# Engineering a nanobody against a DUF1830 protein

A phenylalanine, flanked by an arginine and a glycine, marks a loop between two strands of a DUF1830 domain-containing protein from Microcoleaceae. This loop and the strand after it form much of the site addressed here by a nanobody. Every structure and every effect on binding described below is predicted by computation, not measured.

Target sequence: MNSLVTDSCCQVFCGYANTTSAVQIIRIVNIPNWYFEKVIFPGQRLLFEANLDAELDVYTSRFGQPVLVKQIPVVYLQVEQGSDSISGTSTKVMSN

Starting nanobody: EVQLVESGGGLVQAGGSLRLSCVASGITIKNDTLAWYRQPPGNERDWVATIEGGDTYYADSVKGRFTVSRDNAKNTLYLQMNSLEPEDTATYYCWDEDNDIWGQGTLVTVSS

A model of the two together, with the target as the first chain:
């Protein structure tokens, strides 16, 4: 039993925006015992929490039945929680 | 006429590489969301990879082996496929989401 992942230890705050002109469906299905699905209208932005290992499946409903267009690791969607305090204080990453 | 035309498919041994091309005519793809899908024999069409602006996305089954890219000067989408496995055998289709146009497909057969 290698995987002792505790689901809450790696929660991150994420943002997704539908920048297309079509309705999208976003889903997270790769995290055991945890399910997420939202409909996102054109121009809508959603903030949500997810496990760091989560992948957001993005379906477009353009032209009929939903089509999976991309899967986005939520690390690429990560934002810092707080009003406008997305951390502008990125500490300089010092190479060794 | 507006169309997408795939090419570069063929027979290759496991472990080999192929590069697929998808040439667009009648539209300019440089700002479009473009994707590759594949349909294994007797199965449904599966998503493979997407390029959207400067970002690329991959299905788990192809991560690290496949690379999607775009050459705007040639109005062409590419899929570089390395370390091919028999399970990669499928007809590969390109899709332009913005225009909802599919190519006719190119067959890739990977033999052991």

Residues are numbered sequentially along each chain, not by an antibody scheme. In the starting model, the binder's framework residues Y37 and W47, with T50 of CDR2, lie along target residues V67 to Q71 and hydrogen-bond to that strand's backbone. In CDR3, W95 covers the target's V67 and V69, and D100 meets the loop phenylalanine, F63. Each variant is built on, and compared with, the best design so far: the incumbent.

## Variant 1: E52Q/Y57I/E97P

The E52Q/Y57I/E97P variant's affinity is estimated to be far lower than that of the starting design. Originally, the binder's E52 forms a salt bridge with target K70, its Y57 rests against target K70 and I72, and its E97 hydrogen-bonds to target T60. The variant cannot be placed reliably. Losing a charge, removing a ring and constraining the backbone with proline could each contribute.

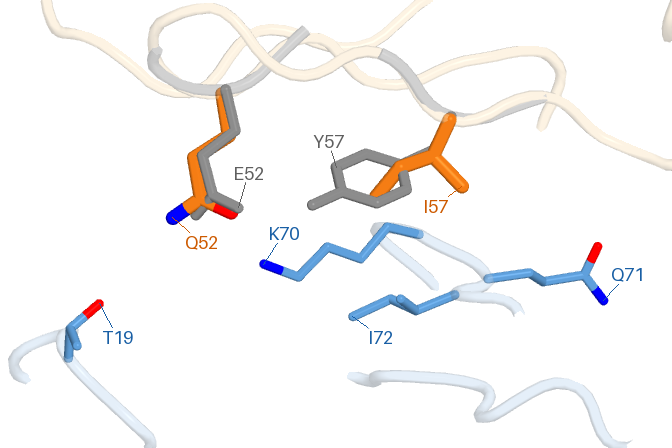
Y57I and E52Q are laid onto the earlier pose near target K70 and I72, with old side chains gray, new ones orange and target residues blue. Throughout, dashed lines are the polar contacts of just the one model drawn; only those that persist from model to model count as bonds in the text.

## Variant 2: T50Y/Y57W

Under T50Y/Y57W, predicted affinity drops sharply. The binder's small T50 hydrogen-bonds to the backbone of target V69, a bond that tyrosine's distant hydroxyl is unlikely to reproduce. Both substitutions add bulk beside the target strand, so crowding is plausible, although no dependable structure emerges to confirm it.

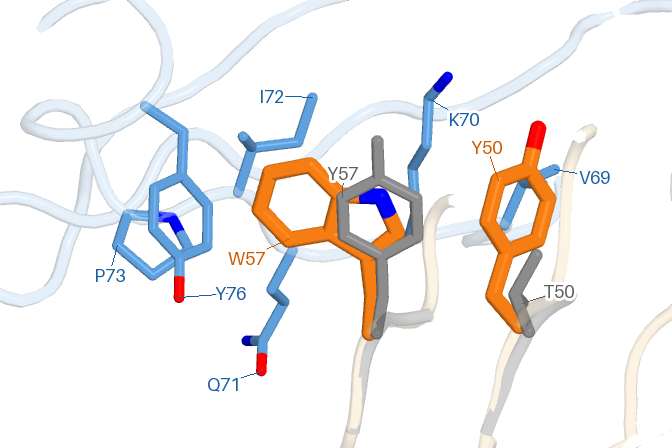
Y57W and T50Y are overlaid on the earlier pose beside target V69, K70 and I72.

## Variant 3: E97Y/D98Y

The E97Y/D98Y variant is likely to bind much less avidly than the incumbent. Two large rings replace the binder's E97, which bonds to target T60, and its D98, which grazes target R62 and F63. Their placement is uncertain; either the added volume or the lost negative charge near that arginine may be responsible.

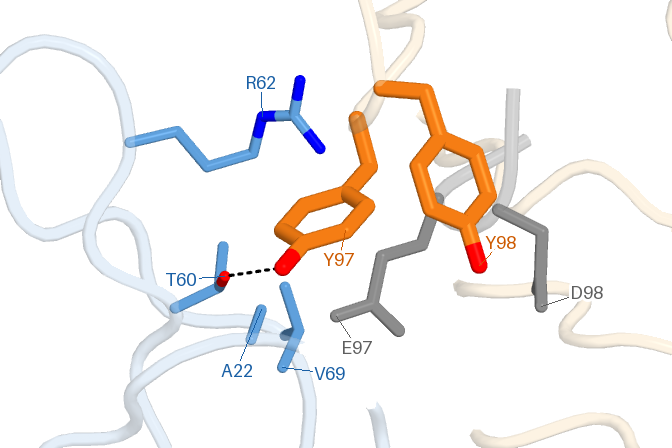
E97Y and D98Y are shown with target A22, T60, R62 and V69.

## Variant 4: Y57F/E97L

The Y57F/E97L variant's affinity is estimated to be higher than the incumbent's. The binder's F57 keeps the ring contact with target K70 and I72, so this packing does not require a hydroxyl. Its L97 gives up the hydrogen bond to target T60 but still rests against that residue, and now reaches target V69.

Leucine plausibly suits the methyl groups of threonine and valine better than a carboxylate, which is costly to withdraw from water. Neither substitution is tested alone, however, so the gain belongs to the pair. Both are carried forward in the new incumbent.

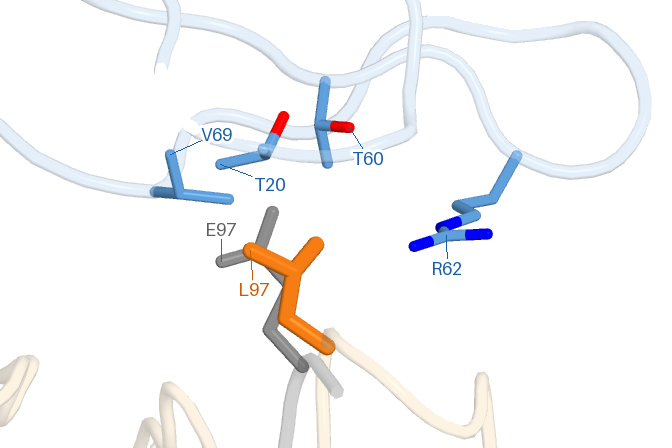
E97L is shown among target T20, T60, R62 and V69.

## Variant 5: T33I/D98N

Under T33I/D98N, computed affinity holds steady. The binder's T33 has no consistent partner, and I33 only brushes target T20. Its D98 lightly touches target R62, while N98 skims both R62 and F63. Such marginal contacts seem to add little, and the incumbent stays.

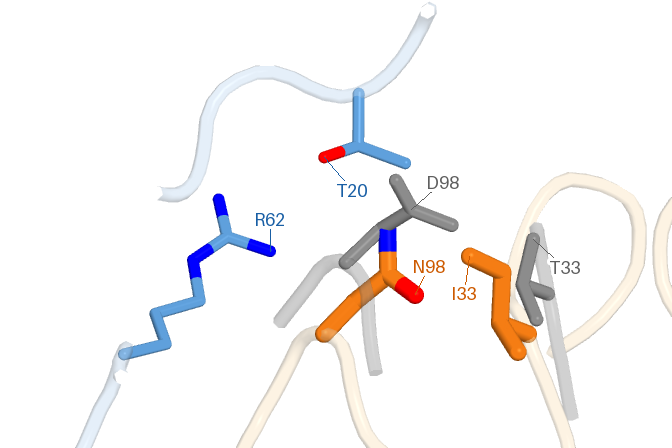
D98N and T33I appear with target T20 and R62.

## Variant 6: T50S/W95F

The T50S/W95F variant is likely to bind far less avidly than the incumbent. In the incumbent, W95 lies against target T60 and V67, and T50 bonds to the target backbone at V69. The substitutions preserve an aromatic ring and a hydroxyl, yet no reliable binding mode remains. Both shrink their side chains, which may leave the interface underfilled.

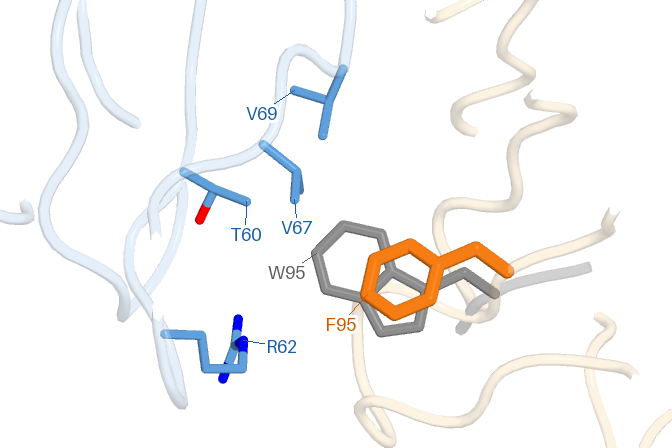
W95F is shown beside target T60, R62, V67 and V69.

## Variant 7: F57R/D100T

The F57R/D100T variant's affinity is estimated to be far below the incumbent's. Arginine brings a positive charge to where the binder's F57 meets target K70 and I72, while threonine replaces the aspartate lying against target F63. Repulsion from the lysine is a reasonable guess, but the new contacts are unresolved.

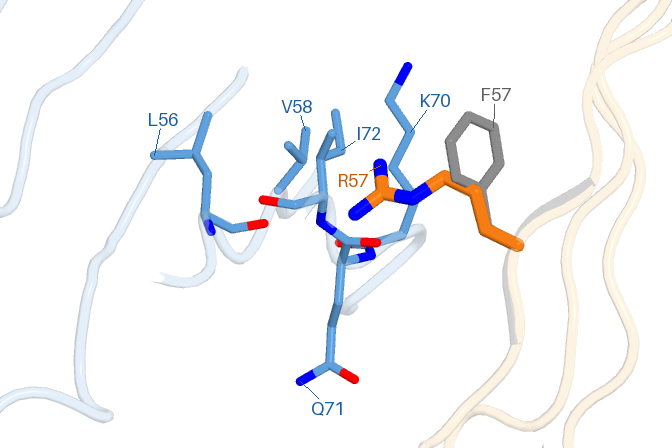
F57R is superimposed on the earlier pose near target K70, Q71 and I72.

## Variant 8: F57Y/L97Y

Under F57Y/L97Y, modelled affinity falls steeply, and the nanobody's position becomes uncertain. Tyrosine at binder position 57 is accommodated in the starting design, so suspicion falls more on position 97. A ring may not fit where leucine nestles against target T60 and V69, a reading consistent with variant 3.

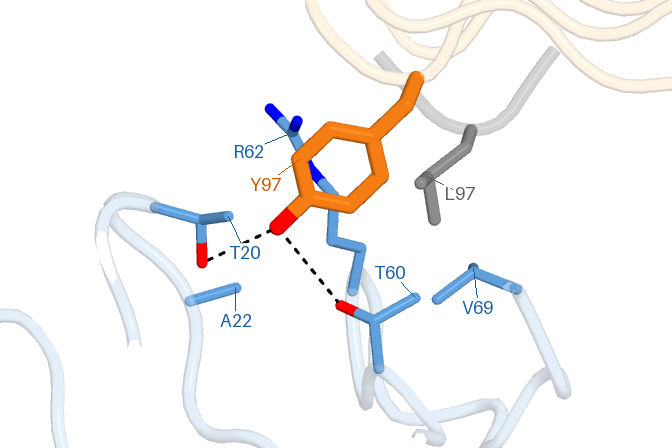
L97Y appears among target A22, T60, R62 and V69.

## Variant 9: T50L/Y58K/L97I

The T50L/Y58K/L97I variant is likely to bind much less avidly than the incumbent. The binder loses the T50 hydroxyl beside the backbone of target V69, and gains a charge where its Y58 grazes target Q71. Isoleucine also branches closer to the backbone than leucine, altering the shape offered to target T60 and V69. Without a trustworthy complex, these effects remain conjectural.

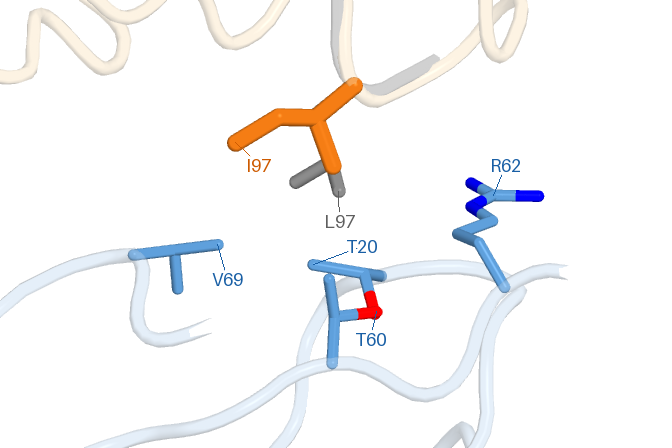
L97I is laid onto the earlier pose by target T60 and V69.

## Variant 10: T50G/F57D

The T50G/F57D variant's estimated affinity is far lower than the incumbent's. Glycine removes the binder's side chain next to target V69, and aspartate replaces the ring lying on target K70 and I72. No clear arrangement results. An acid might pair with the lysine, but any such attraction apparently cannot repay the combined losses.

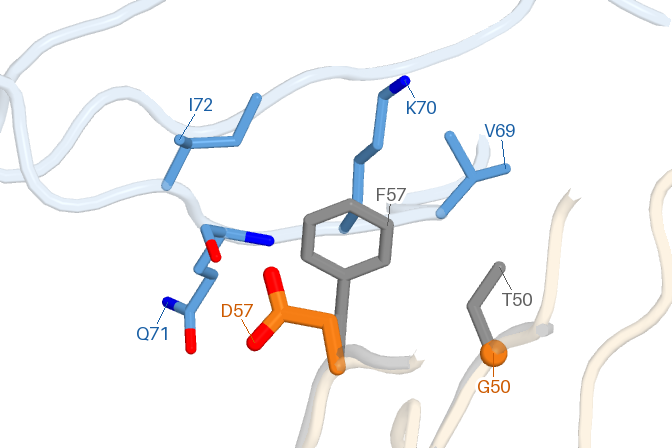
F57D and T50G are overlaid on the earlier pose along target V69 to I72.

## Variant 11: N31D/T33I/D98N

Under N31D/T33I/D98N, predicted affinity is essentially unchanged. Binder position 31 has no lasting contact before or after, and I33 just reaches target T20 and V69. The binder's N98 now makes a backbone hydrogen bond to target R62. An added bond need not bring a net gain, since polar groups give up bonds to water to form it. The incumbent is retained.

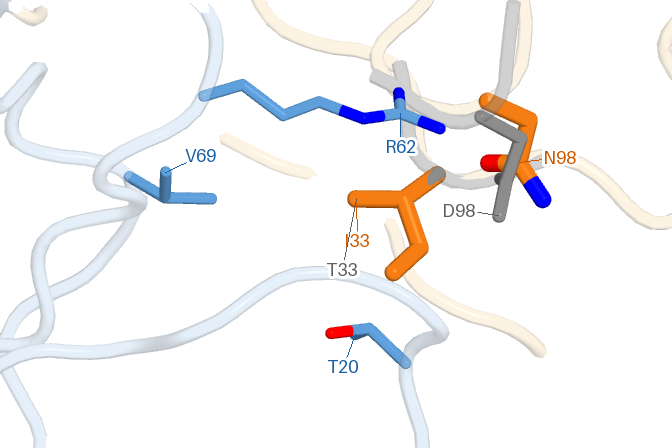
D98N and T33I are shown with target T20, R62 and V69.

## Variant 12: D98E/D100Q

The D98E/D100Q variant is likely to bind far less avidly than the incumbent. Binder position 100 loses its packing against target F63 and merely skims R62, while position 98 trades a faint contact with target R62 for one with S21. The salt bridge from binder K63 to target E55 also disappears. Binder W102 gains contact with target V67, but this seemingly fails to offset a looser hold on the loop.

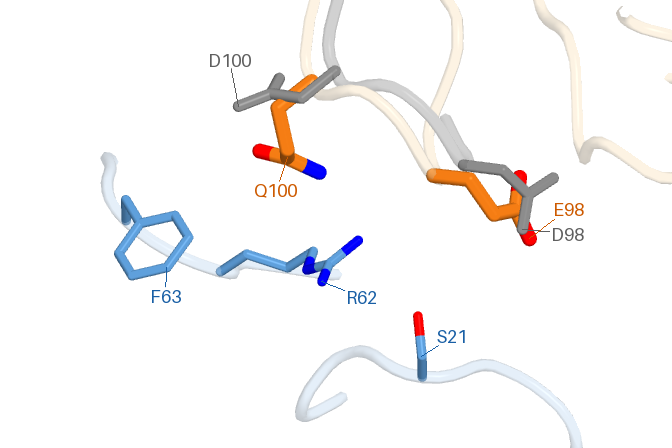
D100Q and D98E appear beside target S21, R62 and F63.

## Variant 13: E52Y/D100Y

The E52Y/D100Y variant's affinity is estimated to be much lower than the incumbent's. Tyrosine cannot maintain the salt bridge from binder E52 to target K70. A ring at binder position 100 could in principle stack on target F63, but no convincing complex supports that idea.

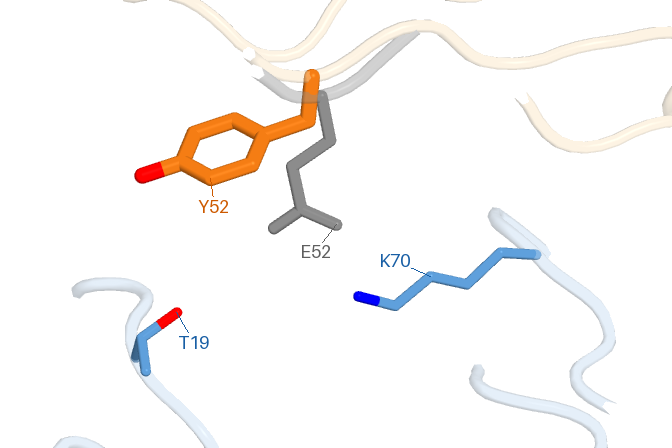
E52Y is superimposed on the earlier pose near target T19 and K70.

## Variant 14: F57Y/Y58H/D100Y

Under F57Y/Y58H/D100Y, expected affinity goes down markedly. The substitutions add a hydroxyl near target K70 and I72, change a ring that brushes target Q71, and enlarge the residue against target F63. The resulting geometry is too uncertain to single out a cause.

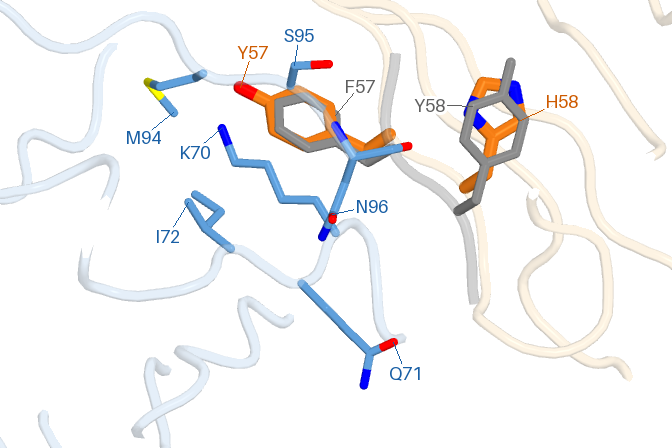
F57Y and Y58H are shown with target K70, Q71 and I72.

## Variant 15: F57E/W95L/D100I

The F57E/W95L/D100I variant is likely to bind much more weakly than the incumbent, and it has no well-defined placement. The binder loses two aromatic surfaces, one against target K70 and I72, the other against target T60 and V67. Offering target F63 a hydrophobic isoleucine in place of aspartate does not appear to compensate, and may itself be harmful.

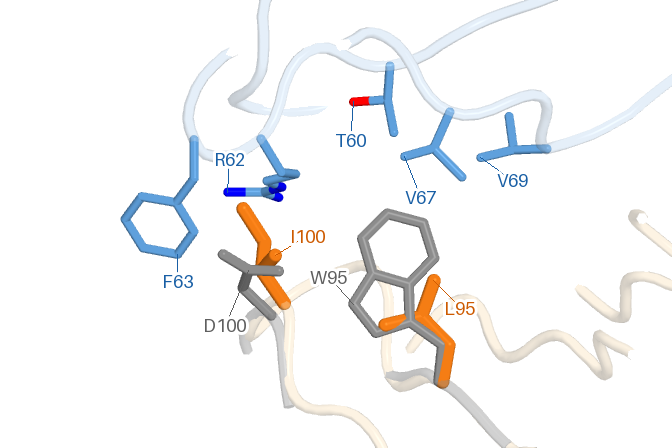
D100I and W95L are laid onto the earlier pose near target T60, F63 and V67.

## Variant 16: K30S/D98N/N99G

The K30S/D98N/N99G variant's affinity is estimated to be far higher than the incumbent's. The binder's N98 hydrogen-bonds to target R62, which D98 only grazed. Its G99 lightly touches target F63, whereas N99 had no regular partner, and position 30 remains without a stable contact.

The nanobody also shifts on the target. Its L97 gains packing against target A22 and S61, and its T50 against target V69. Its D100 now hydrogen-bonds to the backbone of target R62, F63 and G64. The salt bridge between binder K63 and target E55 is lost, so that pair appears dispensable.

D98N brings no gain in the combinations of variants 5 and 11. One inference is that glycine's backbone freedom lets CDR3 settle against the loop, but no variant isolates N99G or K30S. All three substitutions pass into the new incumbent.

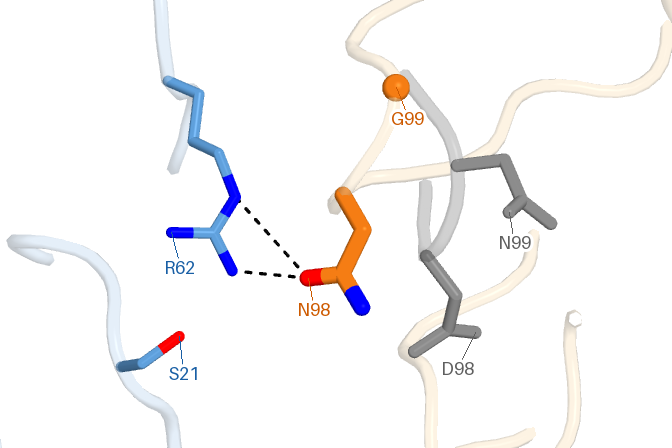
D98N and N99G appear with target S21 and R62.

## Variant 17: F57Y/D100Y

Under F57Y/D100Y, computed affinity plunges, leaving no dependable binding mode. The binder keeps a ring at position 57, which faces target K70 and I72, but loses the aspartate bonded to the target backbone from R62 to G64. A compact carboxylate can accept hydrogen bonds from neighboring backbone amides, a role tyrosine probably cannot fill.

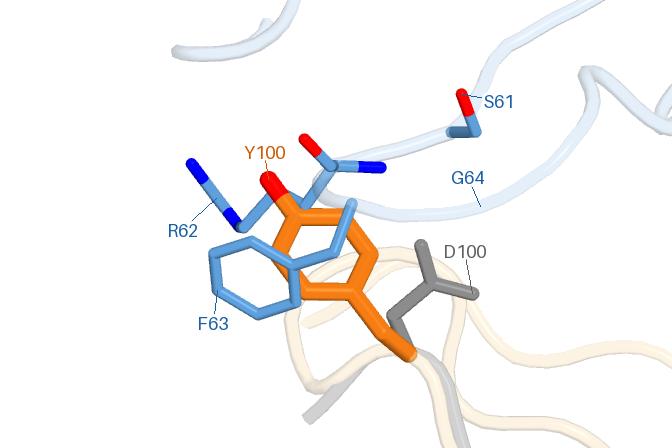
D100Y is overlaid on the earlier pose at target S61, R62, F63 and G64.

## Variant 18: E52D/D100Y

The E52D/D100Y variant is likely to bind far less avidly than the incumbent. The binder's D52 keeps its charge but may be too short to reach target K70; the model is too uncertain to tell. D100Y again removes the aspartate that holds the target loop. Every variant containing it fares badly, which implicates it without isolating it.

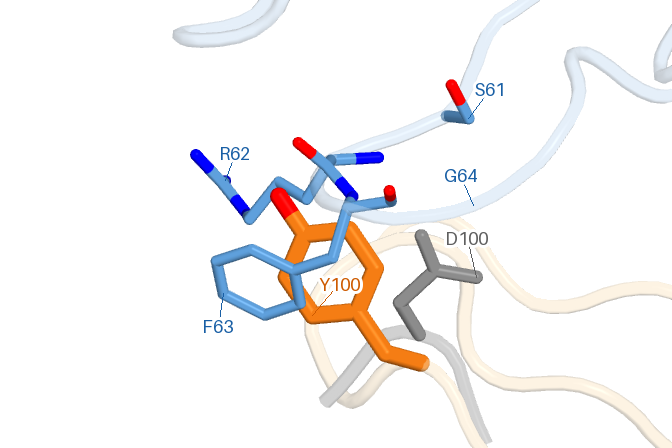
D100Y is superimposed on the earlier pose beside target residues S61 to G64.

## The final design

The best design overall is variant 16, which carries K30S/Y57F/E97L/D98N/N99G relative to the start. Its interface is modelled with confidence, and it is predicted to bind far better than the starting nanobody.

Final sequence: EVQLVESGGGLVQAGGSLRLSCVASGITISNDTLAWYRQPPGNERDWVATIEGGDTFYADSVKGRFTVSRDNAKNTLYLQMNSLEPEDTATYYCWDLNGDIWGQGTLVTVSS

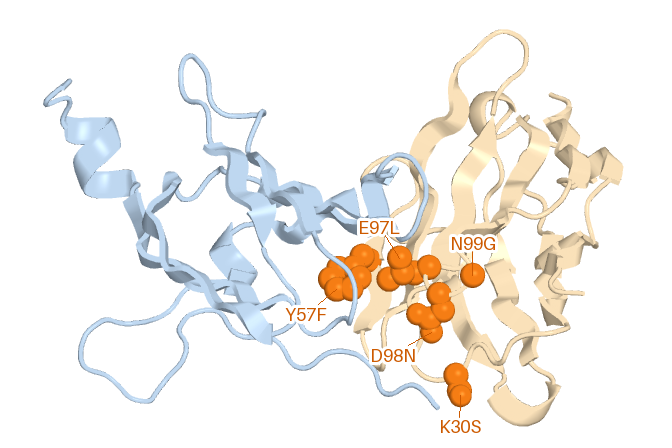
The final complex is shown with the target pale blue, the binder pale orange and side chains that differ from the start as orange spheres.

## What this target wants from a binder

Along the target strand from V67 to I72, the predictions favor hydrophobic packing combined with hydrogen bonds to the backbone. The binder's Y37, W47 and T50 supply both, while its W95 and W102 add aromatic cover. Target K70 is served by two binder residues, E52 for its charge and F57 for packing.

At the target loop, the favored CDR3 has leucine at 97 against target A22, T60 and S61, asparagine at 98 bonded to target R62, glycine at 99, and aspartate at 100 holding the loop backbone. The CDR1 positions examined make little contact.

The predictions discourage replacing the binder's T50, E52 or D100, shrinking its W95, putting a nonaromatic residue at 57, or placing tyrosine at 97. Because every variant combines substitutions, these preferences are firmer as a pattern than at any single position.